# Side-chain substitutions in a nanobody against barstar

The site on Streptomyces barstar (barnase inhibitor) poses a mixed chemical problem. Nonpolar side chains from helices and a strand lie beside backbone groups, acidic residues and arginines. A binder has to cover the nonpolar surface while compensating any polar group that it takes out of water.

Target sequence: MTEPAPHRLDLTGVRDRDALLRRCAEDLGFPDYFGHNWDALDDCLRDLMWWGEPPAVGWVIAVRGWDELCRELPESARVLGEILADAATHWRNQGVPLTVTLDDDEPRPHH

Starting nanobody (VHH) sequence: DVQLVESGGGLVQPGGSLRLSCAASGFSISKYAMGWFRQAPGKEREFIGAINVSIDRTYYEVSEKGRFTISRDNSKNTLYLQMNSLRPEDTAVYYCAATRTLDAGGEYQYWGQGTLVTVSS

Co-folded model of the target and the binder:
């Protein structure tokens, strides 16, 4: 059985907090009522009902540009990282794995 | 190509201290979630603690709080576990592990072969 495609979050080129929050909403498909602040981001990641039923293997958020974000916006990266980690814990406590992969900067033996 | 090699295990008396090392090759530990686990004979592997990617935030199992400290030296690509006030129930094979994920509480992809710690008189 083919695993579902990950939800991709591309943070390359992000230079401020407002751009970061917009990119999250765009890439993760947040609903129109998203309030573009940290609390709203936390709420959306704990909801995810617009993603439909979780697959048996759980959800994956594949993040590109994480190391760049940490260099350019270290405080925003810290807050986002905490929110993403807390969301993973939240879903795991409900029996739904949520994995946040960091898929840049490391050599790969195969695609 | 990815390898984790634990060292520093051995025999130690109760109340003693021991520092375990985990040398990584094939990747930079600063870009991975890194954790320590242990498995006593006949028991399931249990989580000790982990250090988060990029922000050096550490996360410990509550019962081990205050006795064990996780650290890393990125210039040596090495993870450490400092264990103090050791007790006979700490006897186990200790493993380091890594995964390319932000969340340190999930499944780990790469594992070392383990180093044995024996706490006995």
């Amino acid at each position: 059985m083919t695993e579902p495609a990950p939800h991709r979050l591309d943070l390359t080129g992000v230079r401020d907090r407002d751009a970061l929050l917009r990119r999250c909403a765009e890439d993760l498909g947040f609903p129109d009522y998203f309030g573009h602040n940290w609390d709203a981001l936390d709420d959306c990641l704990r909801d995810l009902m617009w993603w439909g039923e979780p697959p048996a293997v759980g959800w994956v958020i594949a993040v590109r540009g994480w190391d760049e974000l940490c260099r350019e916006l270290p405080e925003s990266a810290r807050v986002l990282g905490e929110i993403l980690a807390d969301a993973a814990t939240h879903w795991r406590n409900q029996g739904v794995p949520l994995t946040v992969t960091l898929d840049d900067d490391e050599p790969r033996p195969h695609h | 190509d990815v390898q984790l090699v634990e060292s520093g295990g051995g025999l130690v008396q109760p109340g003693g201290s021991l520092r375990l090392s985990c040398a990584a090759s094939g990747f930079s530990i600063s870009k991975y979630a890194m954790g320590w686990f242990r498995q006593a004979p006949g028991k399931e592997r249990e989580f000790i603690g982990a250090i988060n990617v990029s922000i050096d935030r550490t996360y410990y199992e509550v019962s081990e709080k205050g006795r064990f400290t996780i650290s890393r030296d990125n210039s040596k690509n090495t993870l450490y576990l400092q264990m103090n006030s050791l007790r006979p129930e700490d006897t186990a094979v200790y493993y380091c592990a890594a995964t390319r994920t932000l969340d340190a509480g999930g499944e780990y992809q790469y594992w070392g072969q383990g180093t044995l710690v024996t706490v006995s008189s």

All structures and changes in binding here are predictions, not measurements. Each mutant is made from, and compared with, the working design, meaning the best so far. Substitutions are always in the binder.

## A104P

A104P, in CDR3, gives a better predicted binder and is carried forward. Alanine has no steady target contact, and proline only grazes target T89 and R92. Elsewhere, binder V2 and Y32 come to rest against target P107, and binder I55 against target W66. Proline restricts the backbone, so the benefit may come from shaping the loop.

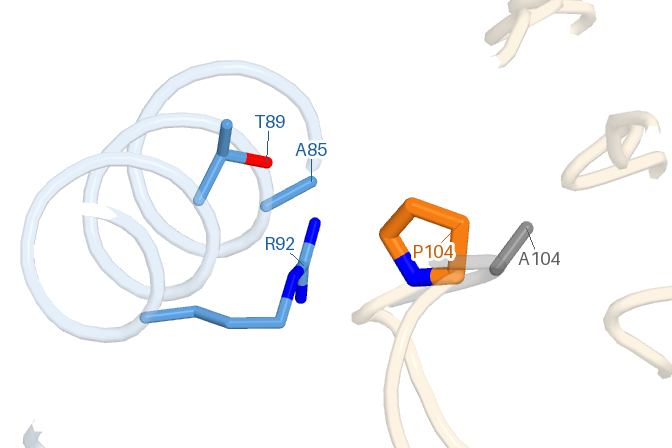
A104P near target A85, T89 and R92, with the old side chain gray, the new one orange and target residues blue. Throughout, dashed lines are the polar contacts of just the one model drawn; some don't hold up in repeat predictions, and the text doesn't count them.

## R100N and G105L

With R100N and G105L, the nanobody is predicted to bind worse. Asparagine keeps the backbone hydrogen bond to target L102 but loses arginine's other contacts, including a salt bridge to target D67. Leucine lies against target R92, which glycine hardly reaches. The lost arginine contacts may outweigh this added packing.

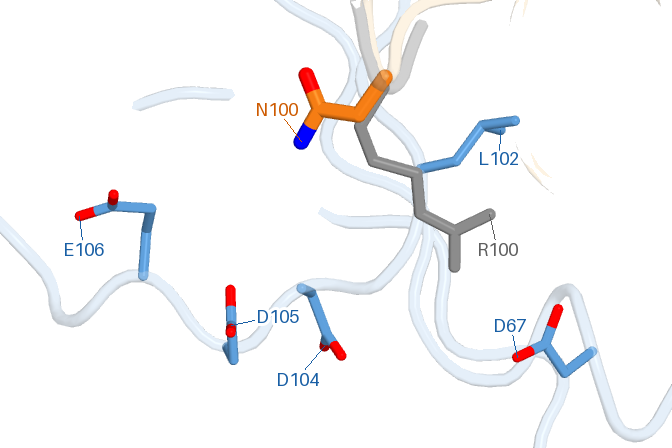
R100N beside target D67, L102, D104 and E106.

## I55H

The CDR2 mutant I55H is a poorer predicted binder. Isoleucine covers target W66, R78, G81 and E82, whereas histidine meets only E82. Binder S54 also loses its hydrogen bond to target W66. A branched aliphatic side chain seems to fit this helical surface better than a flat, polar ring.

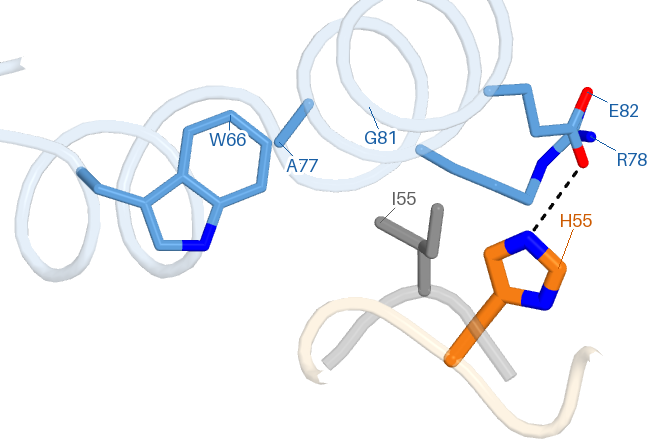
I55H among target W66, R78, G81 and E82.

## S54W and D103Y

Combining S54W with D103Y yields a poorer predicted binder. Tryptophan replaces serine's hydrogen bond to target W66 with packing. Tyrosine stays against target A88 and hydrogen-bonds to target R92, but gives up aspartate's bond to the backbone of target V100. Either lost bond could be responsible, as could the added bulk.

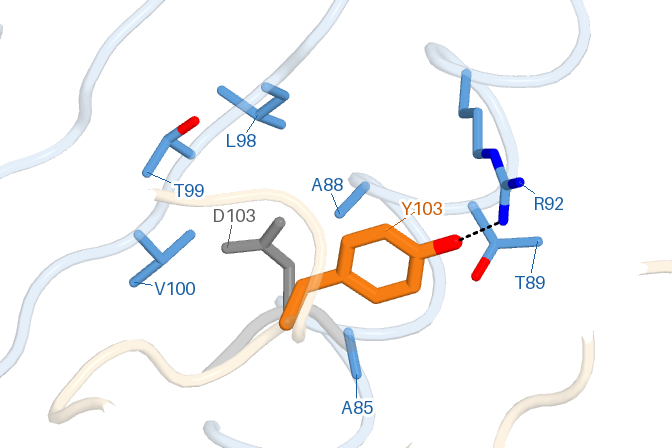
D103Y with target A88, R92 and V100.

## R100D

The R100D mutant is predicted to bind worse. Aspartate only brushes target T101, R108 and P109, and both the salt bridge to target D67 and the backbone pairing with target L102 disappear. This single substitution shows that the position matters in its own right. The neighbouring target acids probably repel a carboxylate.

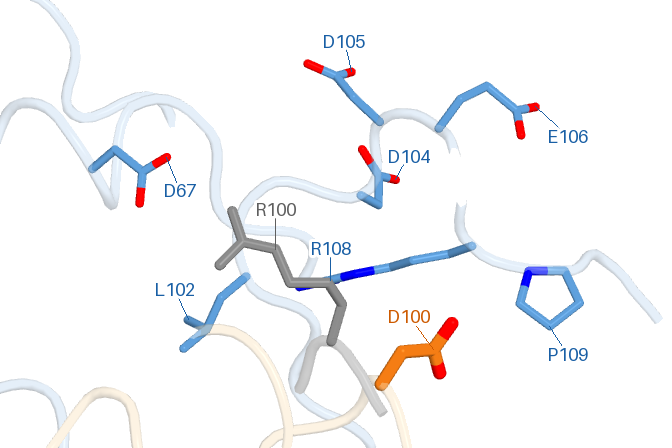
R100D near target D67, L102, D104, D105, R108 and P109.

## L102V and D103I

L102V with D103I makes a far poorer predicted binder. In the working design, binder L102 nestles among target W66, L84, V100 and L102, while binder D103 bonds to the backbone of target V100. The mutant cannot be placed reliably, so its contacts are unknown. Adjacent β-branched residues might distort the loop, or valine might be too short for this nonpolar patch.

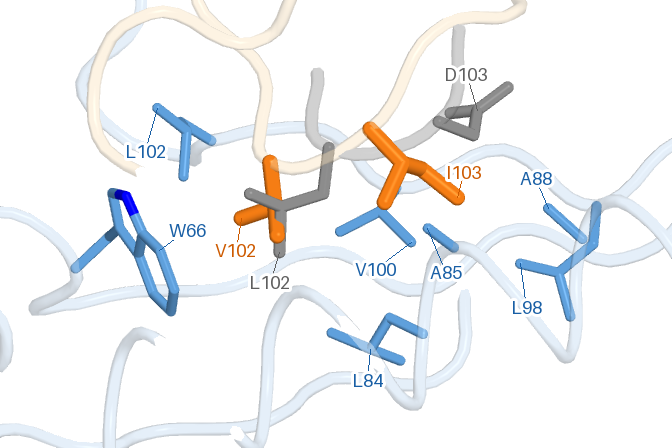
L102V and D103I with target W66, L84, A88, V100 and L102.

## K31S and D103N

The mutant carrying K31S and D103N is predicted to bind better, and both join A104P in the working design. In CDR1, serine trades lysine's salt bridges with target D67 and D105 for a hydrogen bond to D67. Asparagine keeps the contacts with target A88 and V100 and adds a hydrogen bond to the backbone of target L98. Binder R100 gains a salt bridge to target D104.

Unlike a carboxylate, an amide can donate hydrogen bonds as well as accept them, which plausibly suits the strand. The paired change, however, leaves the credit unassigned.

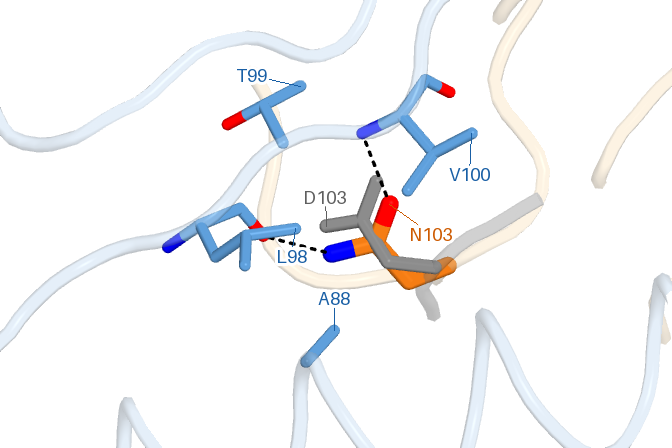
D103N alongside target A88, L98, T99 and V100.

## R100Y and Y110M

With R100Y and Y110M, the design is predicted to bind much worse. Binder R100 forms salt bridges with target D67, D104 and D105 in the working design, while binder Y110 has no lasting target contact. No dependable arrangement emerges for the mutant. Removing arginine is a likely cause, though methionine could also disturb the nanobody's own packing.

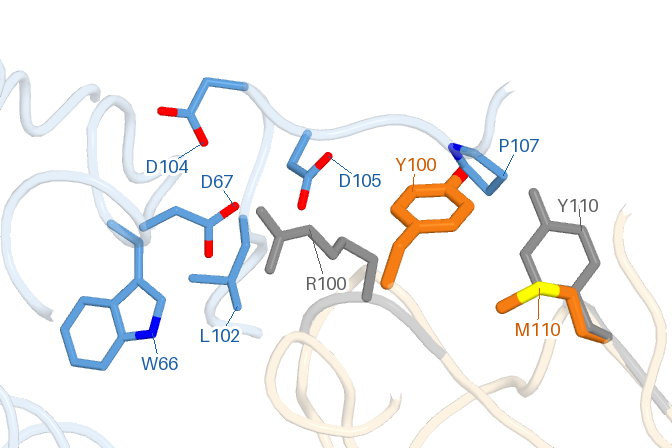
R100Y and Y110M laid onto the earlier design's pose, with target W66, D67, D104, D105 and P107.

## S31G and N103L

S31G plus N103L is a poorer predicted binder. Glycine lacks the hydroxyl that bonds to target D67. Leucine rests on target A85 and V100, but its side chain cannot reproduce asparagine's bonds to the strand backbone. Nonpolar contact apparently fails to repay these polar losses.

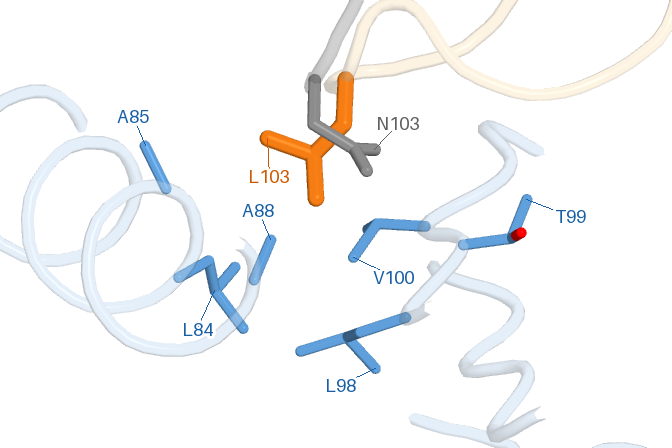
N103L near target A85, A88, L98 and V100.

## Y32L and N103D

Y32L together with N103D is predicted to bind far worse. Aspartate remains against target A88 and forms a salt bridge with target R92, but the bonds to the backbone of target L98 and V100 are gone. Binder S54 loses its hydrogen bond to target W66, and binder R100 its salt bridge to target D104. Neither residue at binder position 32 steadily touches barstar, so any effect there is presumably indirect.

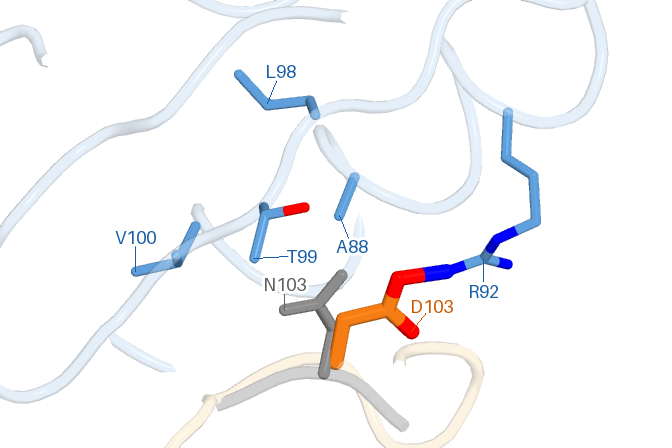
N103D with target A88, R92, L98 and V100.

## S54Y and Y110F

Pairing S54Y with Y110F produces a much poorer predicted binder. The new tyrosine leans on target W66 and C70 in place of serine's hydrogen bond, and binder S31 loses its bond to target D67. Binder position 110 still makes no steady contact. Taken with S54W, this suggests that position 54 suits a small polar group, although neither aromatic is tested alone.

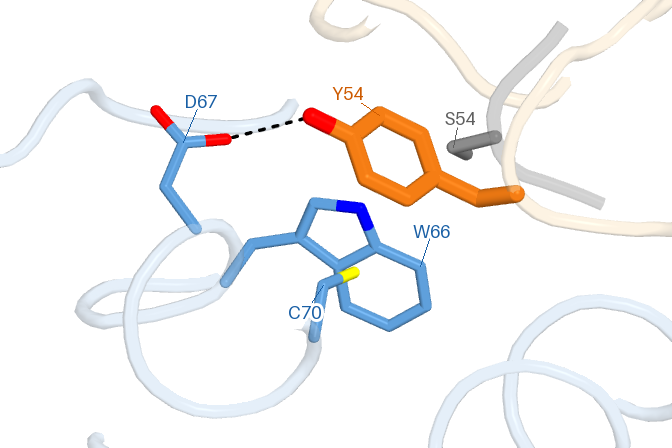
S54Y beside target W66, D67 and C70.

## I29L and N103P

The I29L and N103P mutant is predicted to bind worse. Binder position 29 has no stable target contact either way. Proline loses asparagine's bonds to the strand and scarcely reaches target A85. Binder T101 also comes away from target T101, and binder L102 from target W66, suggesting that proline here bends the loop unfavorably.

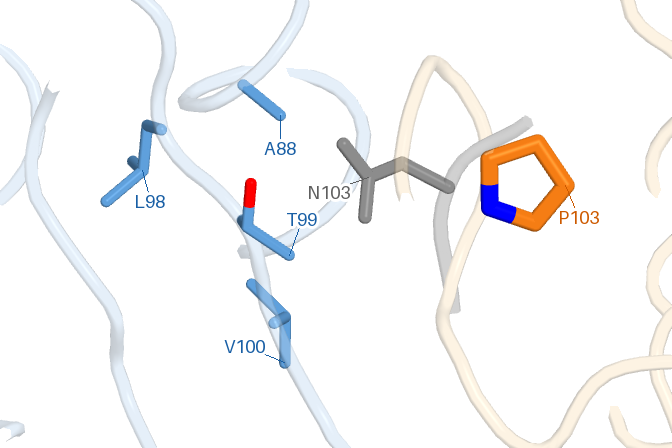
N103P near target A88, L98, T99 and V100.

## R57K and N103D

R57K and N103D together give a poorer predicted binder. Arginine lies on target A85 and forms a salt bridge with target D86, whereas lysine simply rests against target E82. Aspartate again exchanges the strand hydrogen bonds for a salt bridge to target R92. That exchange looks unfavorable in both N103D mutants, though each carries another substitution.

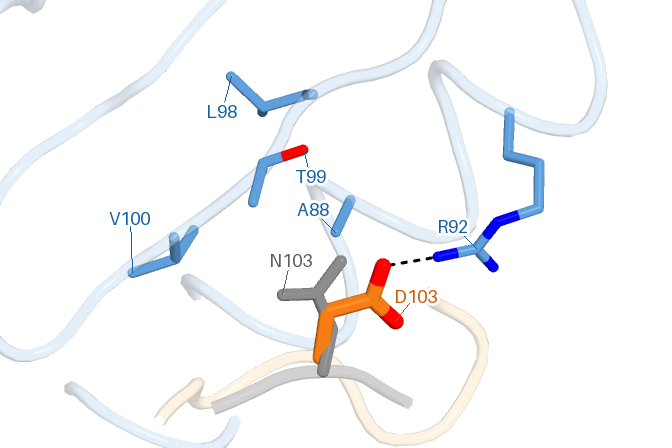
N103D shown with target A88, R92, L98, T99 and V100.

## R100K and G105D

With R100K and G105D, predicted binding is about unchanged, and the working design stays as it is. Lysine preserves the backbone pairing and packing with target L102 but loses arginine's salt bridges. The new aspartate forms a salt bridge with target R92. A gain may be offsetting a loss, or lysine may be an adequate replacement because it is also long and positive.

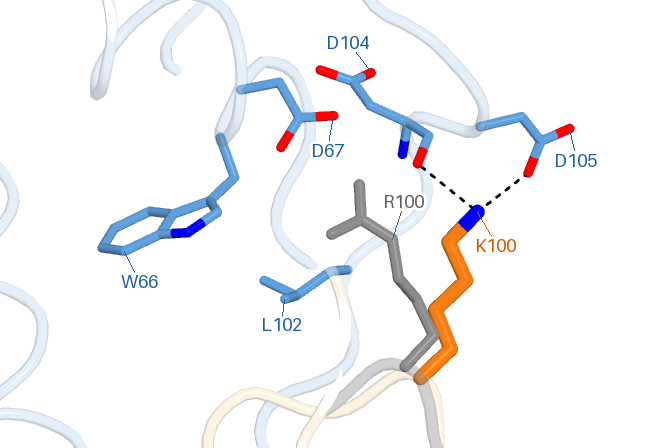
R100K among target D67, L102, D104 and D105.

## R100G and L102F

R100G combined with L102F is a far poorer predicted binder. Its placement on barstar is too uncertain for contacts to be read. Glycine removes the side chain that engages the target's acids, and phenylalanine may fit badly where leucine sits beside target W66 and L84. Either could account for the result.

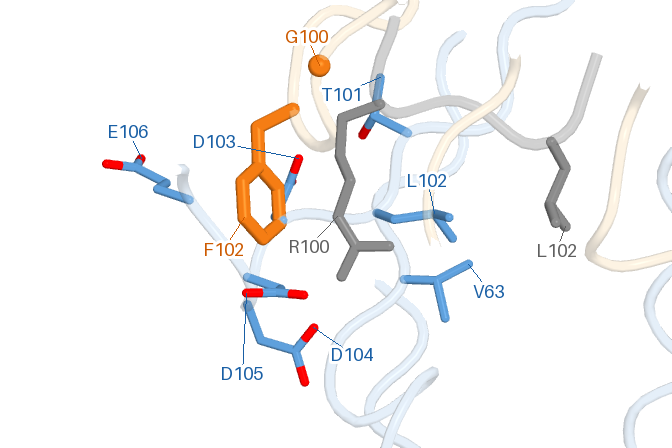
R100G and L102F laid onto the earlier design's pose, with target V63, T101, L102, D104 and D105.

## S28T and N103V

The mutant with S28T and N103V is predicted to bind much worse. Binder position 28 makes no persistent target contact before or after. Valine sits against target L84, A85, A88 and V100 but lacks asparagine's bonds to the strand, and binder R100 loses its salt bridge to target D104. As with leucine, packing seems a poor substitute for the amide.

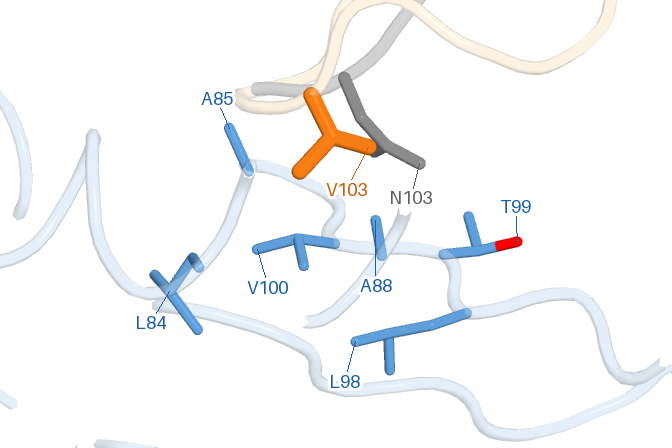
N103V among target L84, A85, A88 and V100.

## S31K and N52L

S31K with N52L is a far better predicted binder, and both substitutions are kept. Lysine replaces serine's hydrogen bond with packing against target D67 and a salt bridge to target D105. Binder N52 has no steady target contact, and leucine only skims target A85. Nearby, binder Y59 settles onto target A85, and binder R57 shifts from target D86 to E82. Binder N103 moves its packing from target A88 to T99.

Leucine may reorganize CDR2, but the contacts do not clearly explain so large a gain. Lysine's return also cautions against crediting serine for the earlier K31S and D103N result.

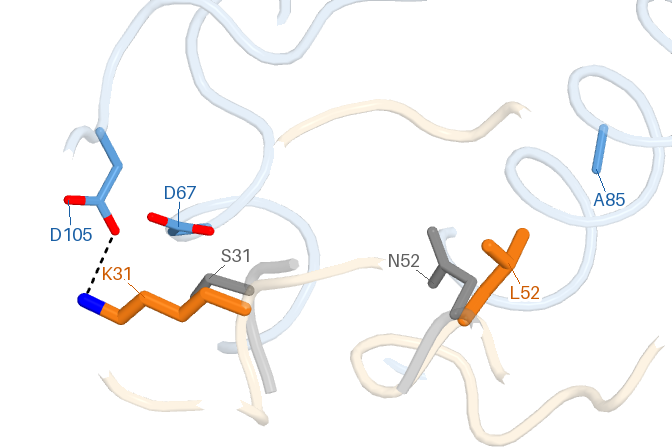
S31K and N52L with target D67, A85 and D105.

## The design with N52L, D103N and A104P

The best design of the series differs from the start by N52L, D103N and A104P, with lysine back at position 31. It is predicted to bind far better than the starting nanobody, and its interface is modelled with confidence.

Final sequence: DVQLVESGGGLVQPGGSLRLSCAASGFSISKYAMGWFRQAPGKEREFIGAILVSIDRTYYEVSEKGRFTISRDNSKNTLYLQMNSLRPEDTAVYYCAATRTLNPGGEYQYWGQGTLVTVSS

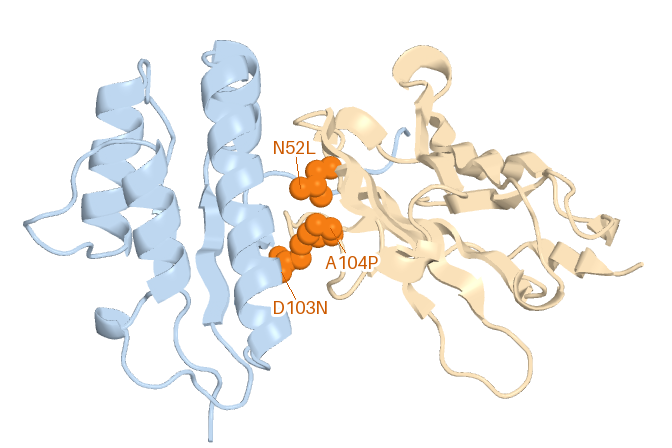
The whole final complex, with barstar pale blue, the nanobody pale orange and side chains that differ from the start as orange spheres.

## What barstar wants from a binder

The predictions favor a CDR3 that pairs with the backbone of target V100 and L102. Binder position 100 suits a long, positive side chain, with arginine reaching target D67, D104 and D105. They also favor leucine at binder position 102 for the nonpolar patch, asparagine at 103 for the strand backbone, and proline at 104, probably for loop shape.

In the other binder loops, the favored combination is a small hydrogen-bonding S54 and an aliphatic I55 at target W66, K31 beside the target's acids, and R57 and Y59 on the helix carrying target E82 and A85. Binder L52 may support these indirectly.

Designs are predicted to fare worse with an acid at binder position 100 or histidine at 55. Paired substitutions also argue, less firmly, against neutral residues at 100, aromatics at 54, valine or phenylalanine at 102, and any side chain at 103 that abandons the target's backbone for extra packing or a salt bridge.